Client: The target is a deaminase, possibly one domain of it.
Target sequence: MAARSKSVFTNEAPRPIGPYSQAIVCGDFVFCSGQIGLDPIAGVIVGKTAGEQAERALLNLRAVLNTAGSELSHVVKVTLYLKSMKDFDEVNQVYARHFSDGKPARSTVEVSELPKNALVEIDAIAEVR
Starting antibody, with HC (VH) and LC (VL) each numbered sequentially: VH: EVQLQQSGAELVRPGALVKLSCKASGFIFTSSNIHWVKQRPEQGLELIGWIDLWEGIAIYDPKFQDKASITADTSSNTAYLQLSSLTSEDTAVYYCARIADDMEIYWGQGTTLTVSS VL: DIKMTQSPSSMSASLGESVTITCKASRDIKNYISWYQQKPWKSPKTLIYYANKLADGVPSRFSGSGSGQDYSLTISSLESDDTATYYCLQYYLQIWTFGSGTKLELK

A model of the two together, with the target as the first chain:
Amino acid sequence: MAARSKSVFTNEAPRPIGPYSQAIVCGDFVFCSGQIGLDPIAGVIVGKTAGEQAERALLNLRAVLNTAGSELSHVVKVTLYLKSMKDFDEVNQVYARHFSDGKPARSTVEVSELPKNALVEIDAIAEVR
Amino acid sequence: EVQLQQSGAELVRPGALVKLSCKASGFIFTSSNIHWVKQRPEQGLELIGWIDLWEGIAIYDPKFQDKASITADTSSNTAYLQLSSLTSEDTAVYYCARIADDMEIYWGQGTTLTVSS
Amino acid sequence: DIKMTQSPSSMSASLGESVTITCKASRDIKNYISWYQQKPWKSPKTLIYYANKLADGVPSRFSGSGSGQDYSLTISSLESDDTATYYCLQYYLQIWTFGSGTKLELK
């Protein structure tokens, strides 16, 4: 019945400019909003390549997860959203560096458009501990 | 080249409403934010607010919350600053500005607003 | 809210000298500071962004330094074209705040 959910906020990730939270903790899980390669303060995309944007997006996800009492190694599901599948190898190399210890379940899709014309967006579901 | 082209000078009466424009080119409009800045000689530079062009949501400095309305038209790559209930304190030069992806800030040329009876 | 205290408010210097303008933030702004030059009748021109990065087309005799709460703009080898007012800006918070400006005159 009642969800025991709690919103997550940190200044180390981009401030939500819209009707969403950076993440929601519900039960034993953290449900993260998708991250694009935004500078957490200036709110602009950083990096001209999908790999550079993926690095920033993963750093933003890590900040949110740490605030929620989790970490990247506790991620169980990832979705990669790519503007172009041509960028997959570049993004995957960056991704692999951040998930070297654990290998979460993953979906990868090509999309017609991403927020702020980003080249990549990454979301995650993780365990709290 | 990144450009922010602002509308021309305005001379208006107290109590009126004015809408200033800032037309952008040389970058993808919706990937950015537009900031509006007021400058008076004795008061210096003050941020009025800014708009997230993807979400269409504006954030205001509290002292301008009831004075200014910031909007945009993504089809024409134009941001707007509307000022209401004009007084002599609103006489100023108004700039639009944008933070680029390298953190550099680009400024429009400014619009002079004169509020006079 | 972050207060930016800029000094000096004005200064005079000779051609070829070096000058330094300072801004102190009321709290750590993590290098999110820019420096501008403004001449009469003109819009501000970005000189330095992110504390120490030179903007495109700006001569290397302009440099920025500092961290935390304390930041400086240095102009070396002053030229007559450097007569202007200089401002700092913090953009660490969503609501920007500006320094009060430094008017530089060449003797």
Every structure and binding effect discussed here is a calculation, not a laboratory measurement. In the first round, HC I28->Y and HC N33->A are made together, both in CDR-H1. What happens?

Consultant: The pair is predicted to bind more weakly, so the starting antibody remains the working design. I28 rests against the target's N117. Y28 keeps that contact and adds hydrogen bonds to the target's E113 and N117. N33, though, hydrogen-bonds to the target's K116, and A33 makes no lasting contact. Alanine has no polar side chain to replace that bond, which may outweigh the tyrosine's gains.

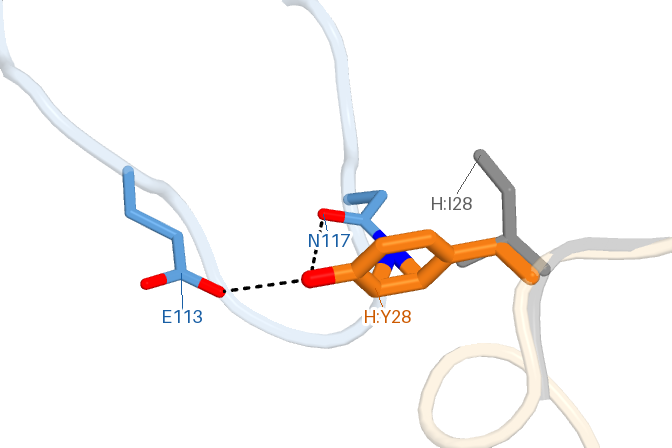
HC I28->Y beside the target's E113 and N117, with the old side chain in gray, the new one in orange and target residues in blue. Throughout, dashed lines are the polar contacts of just the one model drawn; a bond that most other predictions lack is treated as absent in the text.

Client: From that same starting point, what do HC S32->N in CDR-H1 and LC I29->V in CDR-L1 do?

Consultant: Together they are predicted to bind more tightly, and both are carried forward. The contacts don't say why. S32 only grazes the target's K116, and N32 does the same; LC position 29 doesn't touch the target before or after. Neither mutation can be given the credit alone.

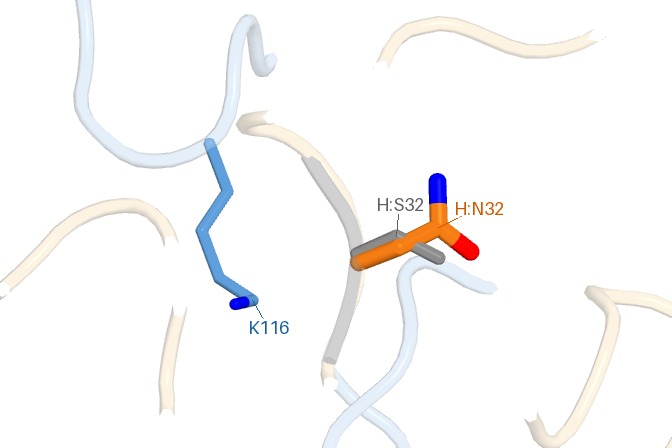
HC S32->N, drawn with the target's K116.

Client: Next, HC D101->F in CDR-H3 is paired with LC L93->F in CDR-L3. How does the working design respond?

Consultant: It is predicted to bind more weakly with these two, and neither is kept. D101 forms a salt bridge with the target's K48. F101 still lies against K48, but phenylalanine carries no charge to pair with the lysine, a likely cost. On the light chain, L93 has only a marginal contact with the target's R15, and F93 loses it.

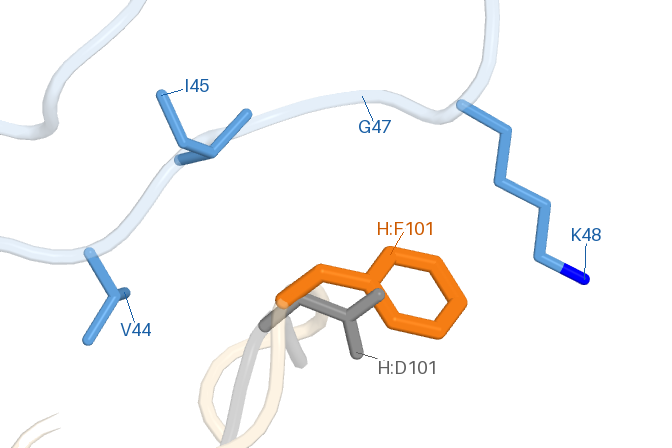
HC D101->F, with the target's V44, I45, G47 and K48.

Client: What about HC M103->L in CDR-H3 with LC Y32->M in CDR-L1?

Consultant: This round is also predicted to bind more weakly, leaving the working design unchanged. M103 covers the target's D39, A42 and V44, while L103 only skims A42 and V44. M32 holds on to the target's I41 and reaches A42. Elsewhere, HC I99 loses A42 and LC Q94 loses R15. The shorter leucine probably fills its space less well, though the two mutations can't be separated.

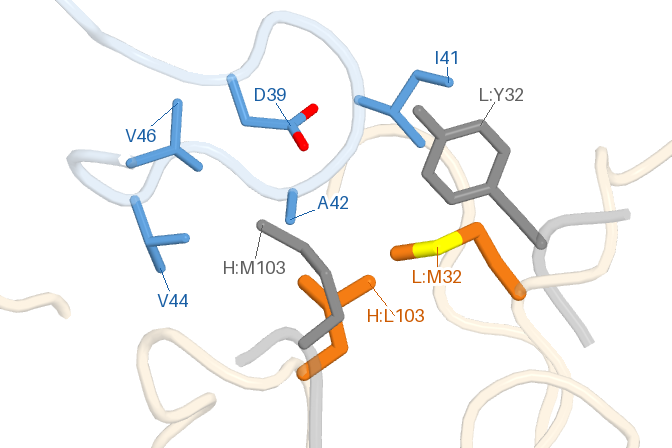
HC M103->L and LC Y32->M, near the target's D39, I41, A42, V44 and V46.

Client: Now a heavy-chain trio: S31->N in CDR-H1, with W54->F and I57->V in CDR-H2.

Consultant: The trio is predicted to bind far more weakly, and the working design stands. Before the change, the S31 side chain hydrogen-bonds to the backbone of the target's K116 and to N117, W54 spreads over E113, L114, P115 and K116, and I57 sits against I17. Afterwards the model can't place the antibody reliably, so the new contacts are unknown. Phenylalanine is aromatic but smaller than tryptophan, so lost coverage is a plausible cause, though not an isolated one.

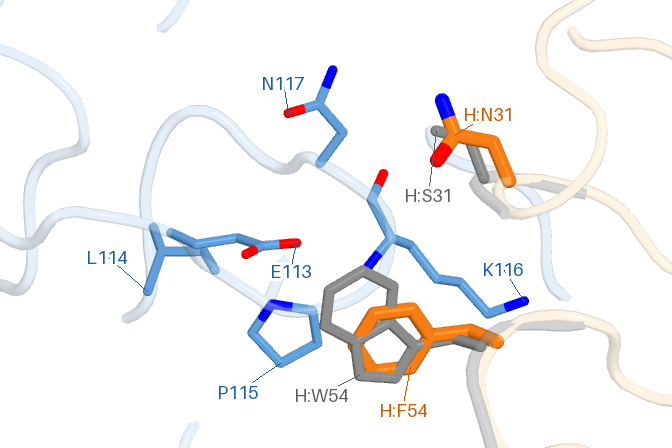
HC W54->F and HC S31->N, with the target's E113, L114, P115, K116 and N117.

Client: Suppose HC W54 becomes threonine instead, alongside HC M103->Y?

Consultant: W54->T with M103->Y is predicted to bind far more weakly too, so both are dropped. W54 covers the target's 113 to 116 stretch, and M103 lies on D39, A42 and V44. No trustworthy placement is predicted for the mutant. Threonine is much smaller than tryptophan and has no ring, so it likely leaves much of that stretch uncovered. What Y103 contributes can't be told from this pair.

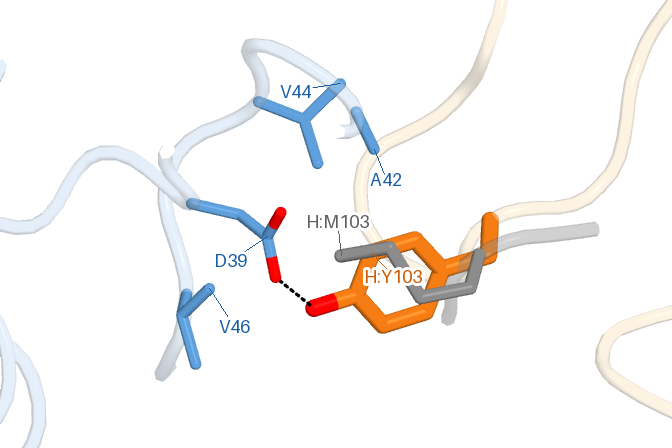
HC M103->Y, with the target's D39, A42, V44 and V46.

Client: HC D101->F returns, this time with HC N33->D and LC L93->I. What is the result?

Consultant: A large predicted loss of binding, with nothing carried forward. In the working design, the N33 side chain hydrogen-bonds to the backbone of the target's G43 and to K116, D101 pairs with K48, and L93 grazes R15. The mutant's position on the target is too uncertain to read contacts from. D101->F again removes a charge that suits K48, which may contribute, but the share owed to N33->D or L93->I is unknown.

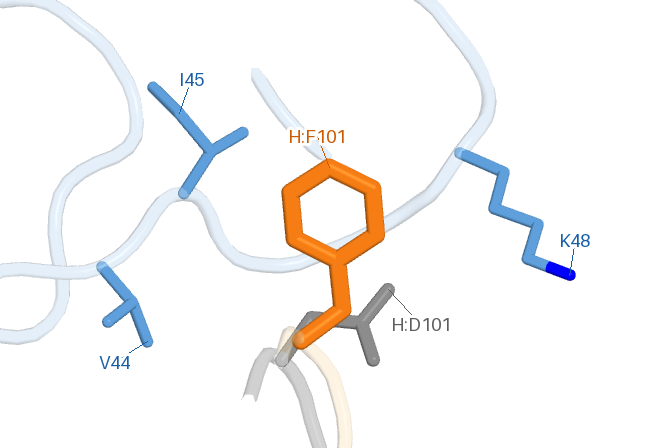
HC D101->F, with the target's V44, I45 and K48.

Client: The next round combines HC S31->R, HC M103->F and LC L93->R.

Consultant: With all three, the antibody is predicted to bind far more weakly, and the working design is kept. S31 bonds to the target's K116 and N117, M103 covers D39, A42 and V44, and L93 lies at the edge of R15. The predicted complex is again too uncertain to show what replaces these contacts. Two of the new side chains are arginines placed near the target's K116 and R15, so repulsion between like charges is a reasonable suspicion. This round alone says little about F103.

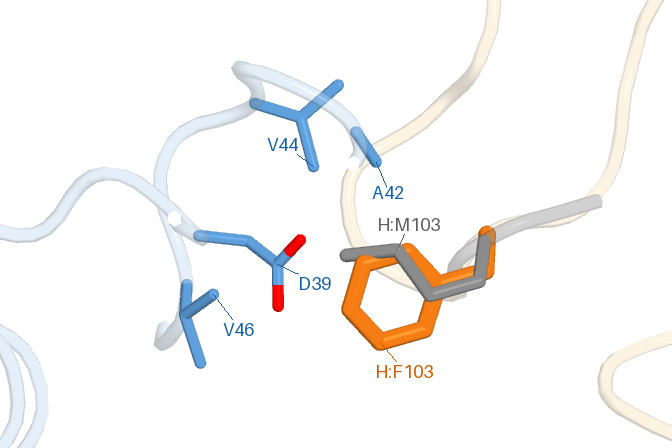
HC M103->F, with the target's D39, A42, V44 and V46.

Client: What if HC M103->F is tried with LC K53->N in CDR-L2 and LC L93->D?

Consultant: That set is predicted to bind more tightly, and all three mutations join the working design. F103 keeps M103's contacts with the target's D39, A42 and V44 and adds V46. Phenylalanine's larger nonpolar surface probably suits this patch. Position 53 makes no contact either way, and D93, like L93, just reaches R15. F103 has the clearest contact gain, but the round doesn't isolate it.

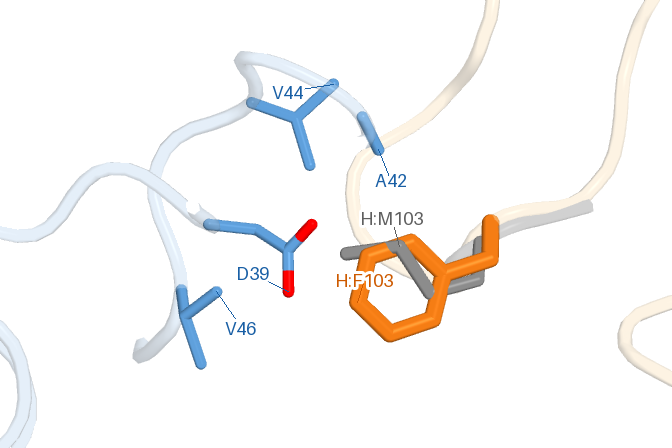
HC M103->F, with the target's D39, A42, V44 and V46.

Client: On to CDR-L3: LC Y92->L and LC Q94->N.

Consultant: The predicted binding is far weaker, so Y92 and Q94 stay. Y92 rests on the target's I41, and L92 still does. Q94 lies along R15, whereas N94 hardly meets it. Both replacements are smaller, so the light chain may simply cover less of the target. The contacts look modest beside so large a predicted drop, and they don't fully account for it.

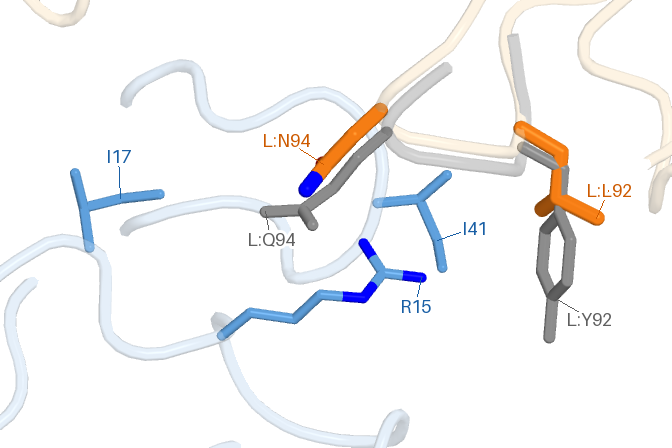
LC Y92->L and LC Q94->N, with the target's R15, I17 and I41.

Client: HC S31->R comes back, now with LC Y32->K. Where does that lead?

Consultant: To another large predicted loss, and the working design doesn't change. S31 bonds to K116 and N117 of the target; Y32 hydrogen-bonds to D39 and lies on I41. The model settles on no dependable arrangement for the mutant. S31->R would again put positive charge near K116, and it is the one mutation shared with the earlier arginine round. That makes it a suspect, though Y32->K could also be to blame.

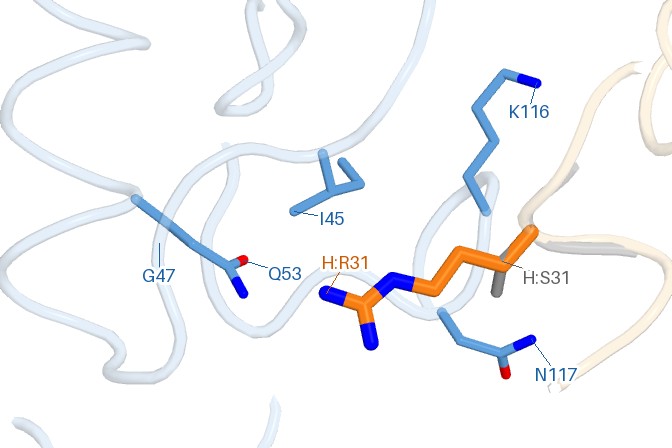
HC S31->R, with the target's I45, G47, Q53, K116 and N117.

Client: And LC K30->R in CDR-L1 with LC Y91->F in CDR-L3?

Consultant: These two are predicted to bind more tightly, and both are adopted. K30 has no lasting contact with the target, while R30 forms a salt bridge with E12. Y91 only brushes I41, while F91 settles against A42. Arginine's positive charge suits E12, and a ring without a hydroxyl suits nonpolar A42. Either could be helping, or both.

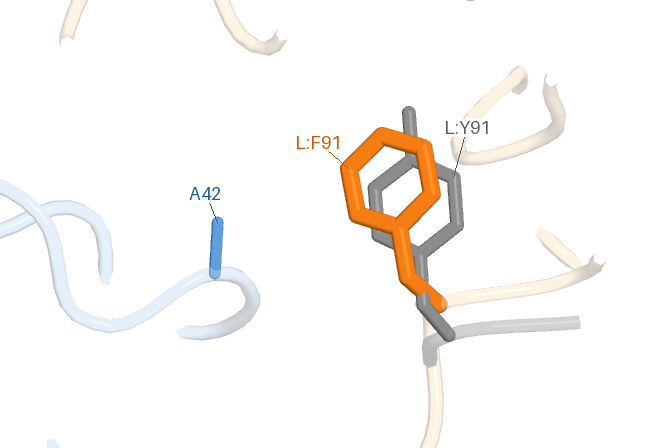
LC Y91->F, with the target's A42.

Client: HC D52->L in CDR-H2, LC Y32->L and LC F91->W are made together next.

Consultant: The working design survives this one, because the triple mutant is predicted to bind more weakly. D52 touches the target's I17 and pairs with K116; L52 only grazes I17. Y32 loses its hydrogen bond to D39 and, as leucine, keeps only I41. W91 stays on A42. HC E55 gains a salt bridge with K116 and LC D93 one with R15, but HC N33 loses K116, HC I57 loses I17 and LC R30 loses E12, shifting to I41. Losing D52's charge and Y32's polar group probably costs more than the new pairings return.

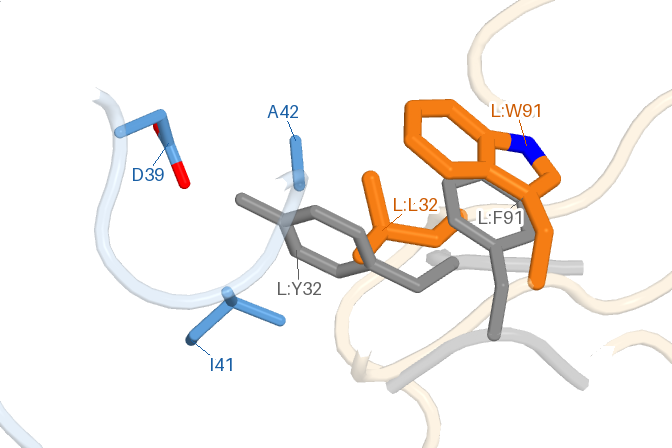
LC Y32->L and LC F91->W, with the target's D39, I41 and A42.

Client: How do HC L53->N in CDR-H2 and LC I33->F in CDR-L1 fare?

Consultant: They are predicted to bind more tightly, and both enter the working design. Neither position touches the target, before or after, so the interface offers no explanation. Any benefit would have to be indirect, and it can't be assigned to one mutation.

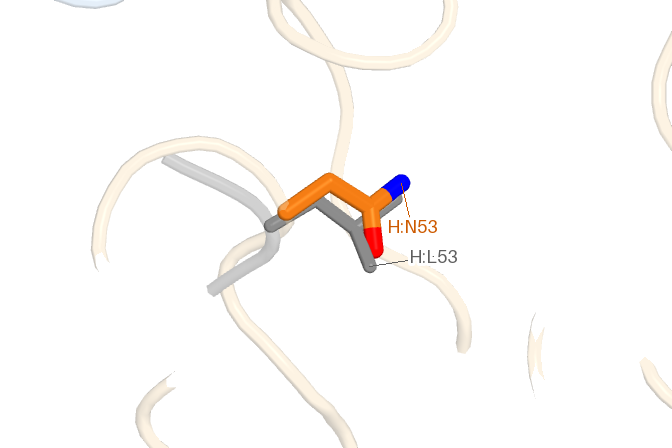
HC L53->N, with no target residue close enough to be drawn.

Client: Then HC D101->S with LC Q94->F?

Consultant: Predicted binding is about the same, so the working design is left as it is. S101 gives up the salt bridge with K48 and only skims the target's V44, I45 and V46. F94 keeps R15 and adds I17. Phenylalanine's extra nonpolar contact may offset the lost charge pair, but the two effects aren't separated.

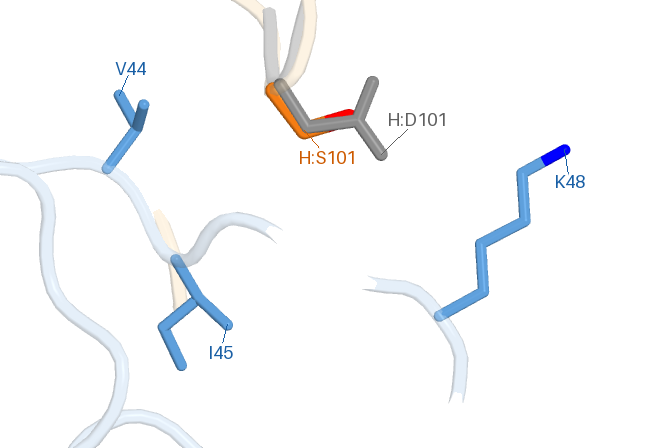
HC D101->S, with the target's V44, I45 and K48.

Client: Which design finishes on top, and what does this target want from a binder?

Consultant: The best is the working design after HC L53->N and LC I33->F, predicted to bind far more tightly than the starting antibody.
Final design: VH: EVQLQQSGAELVRPGALVKLSCKASGFIFTSNNIHWVKQRPEQGLELIGWIDNWEGIAIYDPKFQDKASITADTSSNTAYLQLSSLTSEDTAVYYCARIADDFEIYWGQGTTLTVSS VL: DIKMTQSPSSMSASLGESVTITCKASRDVRNYFSWYQQKPWKSPKTLIYYANNLADGVPSRFSGSGSGQDYSLTISSLESDDTATYYCLQFYDQIWTFGSGTKLELK

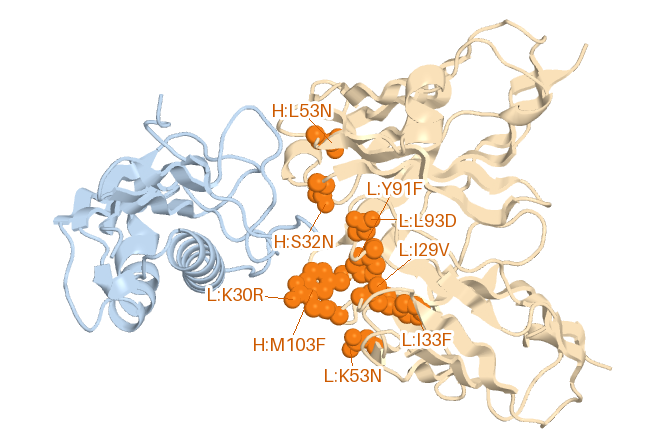
The whole final complex, with the target in pale blue, the binder in pale orange and the side chains that differ from the start as orange spheres.

Consultant: The predictions favor a heavy chain that keeps W54 over the target's E113 to K116; both smaller replacements came in rounds with large losses. They favor small, polar S31 beside K116 and N117, and warn against arginine there. N33 is best left alone, since alanine and aspartate both appeared in losing rounds. Acids suit the target's lysines: D52 faces K116 and D101 faces K48. D101 looks less strict, as serine held level when paired with LC Q94->F. At 103, phenylalanine suits the patch around A42 and V44, although it also appeared in one losing set; leucine and tyrosine appeared only in losing ones.

On the light chain, the predictions favor Y32, which combines a ring with a hydrogen bond to D39; methionine, lysine and leucine all sat in losing rounds. R30 suits E12, and F91 suits A42. Y92 and Q94 should not both be shrunk. At 93, near R15, aspartate is the only replacement seen in a winning set. The gains that came without new contacts, such as HC S32->N with LC I29->V, are worth keeping but teach no clear rule.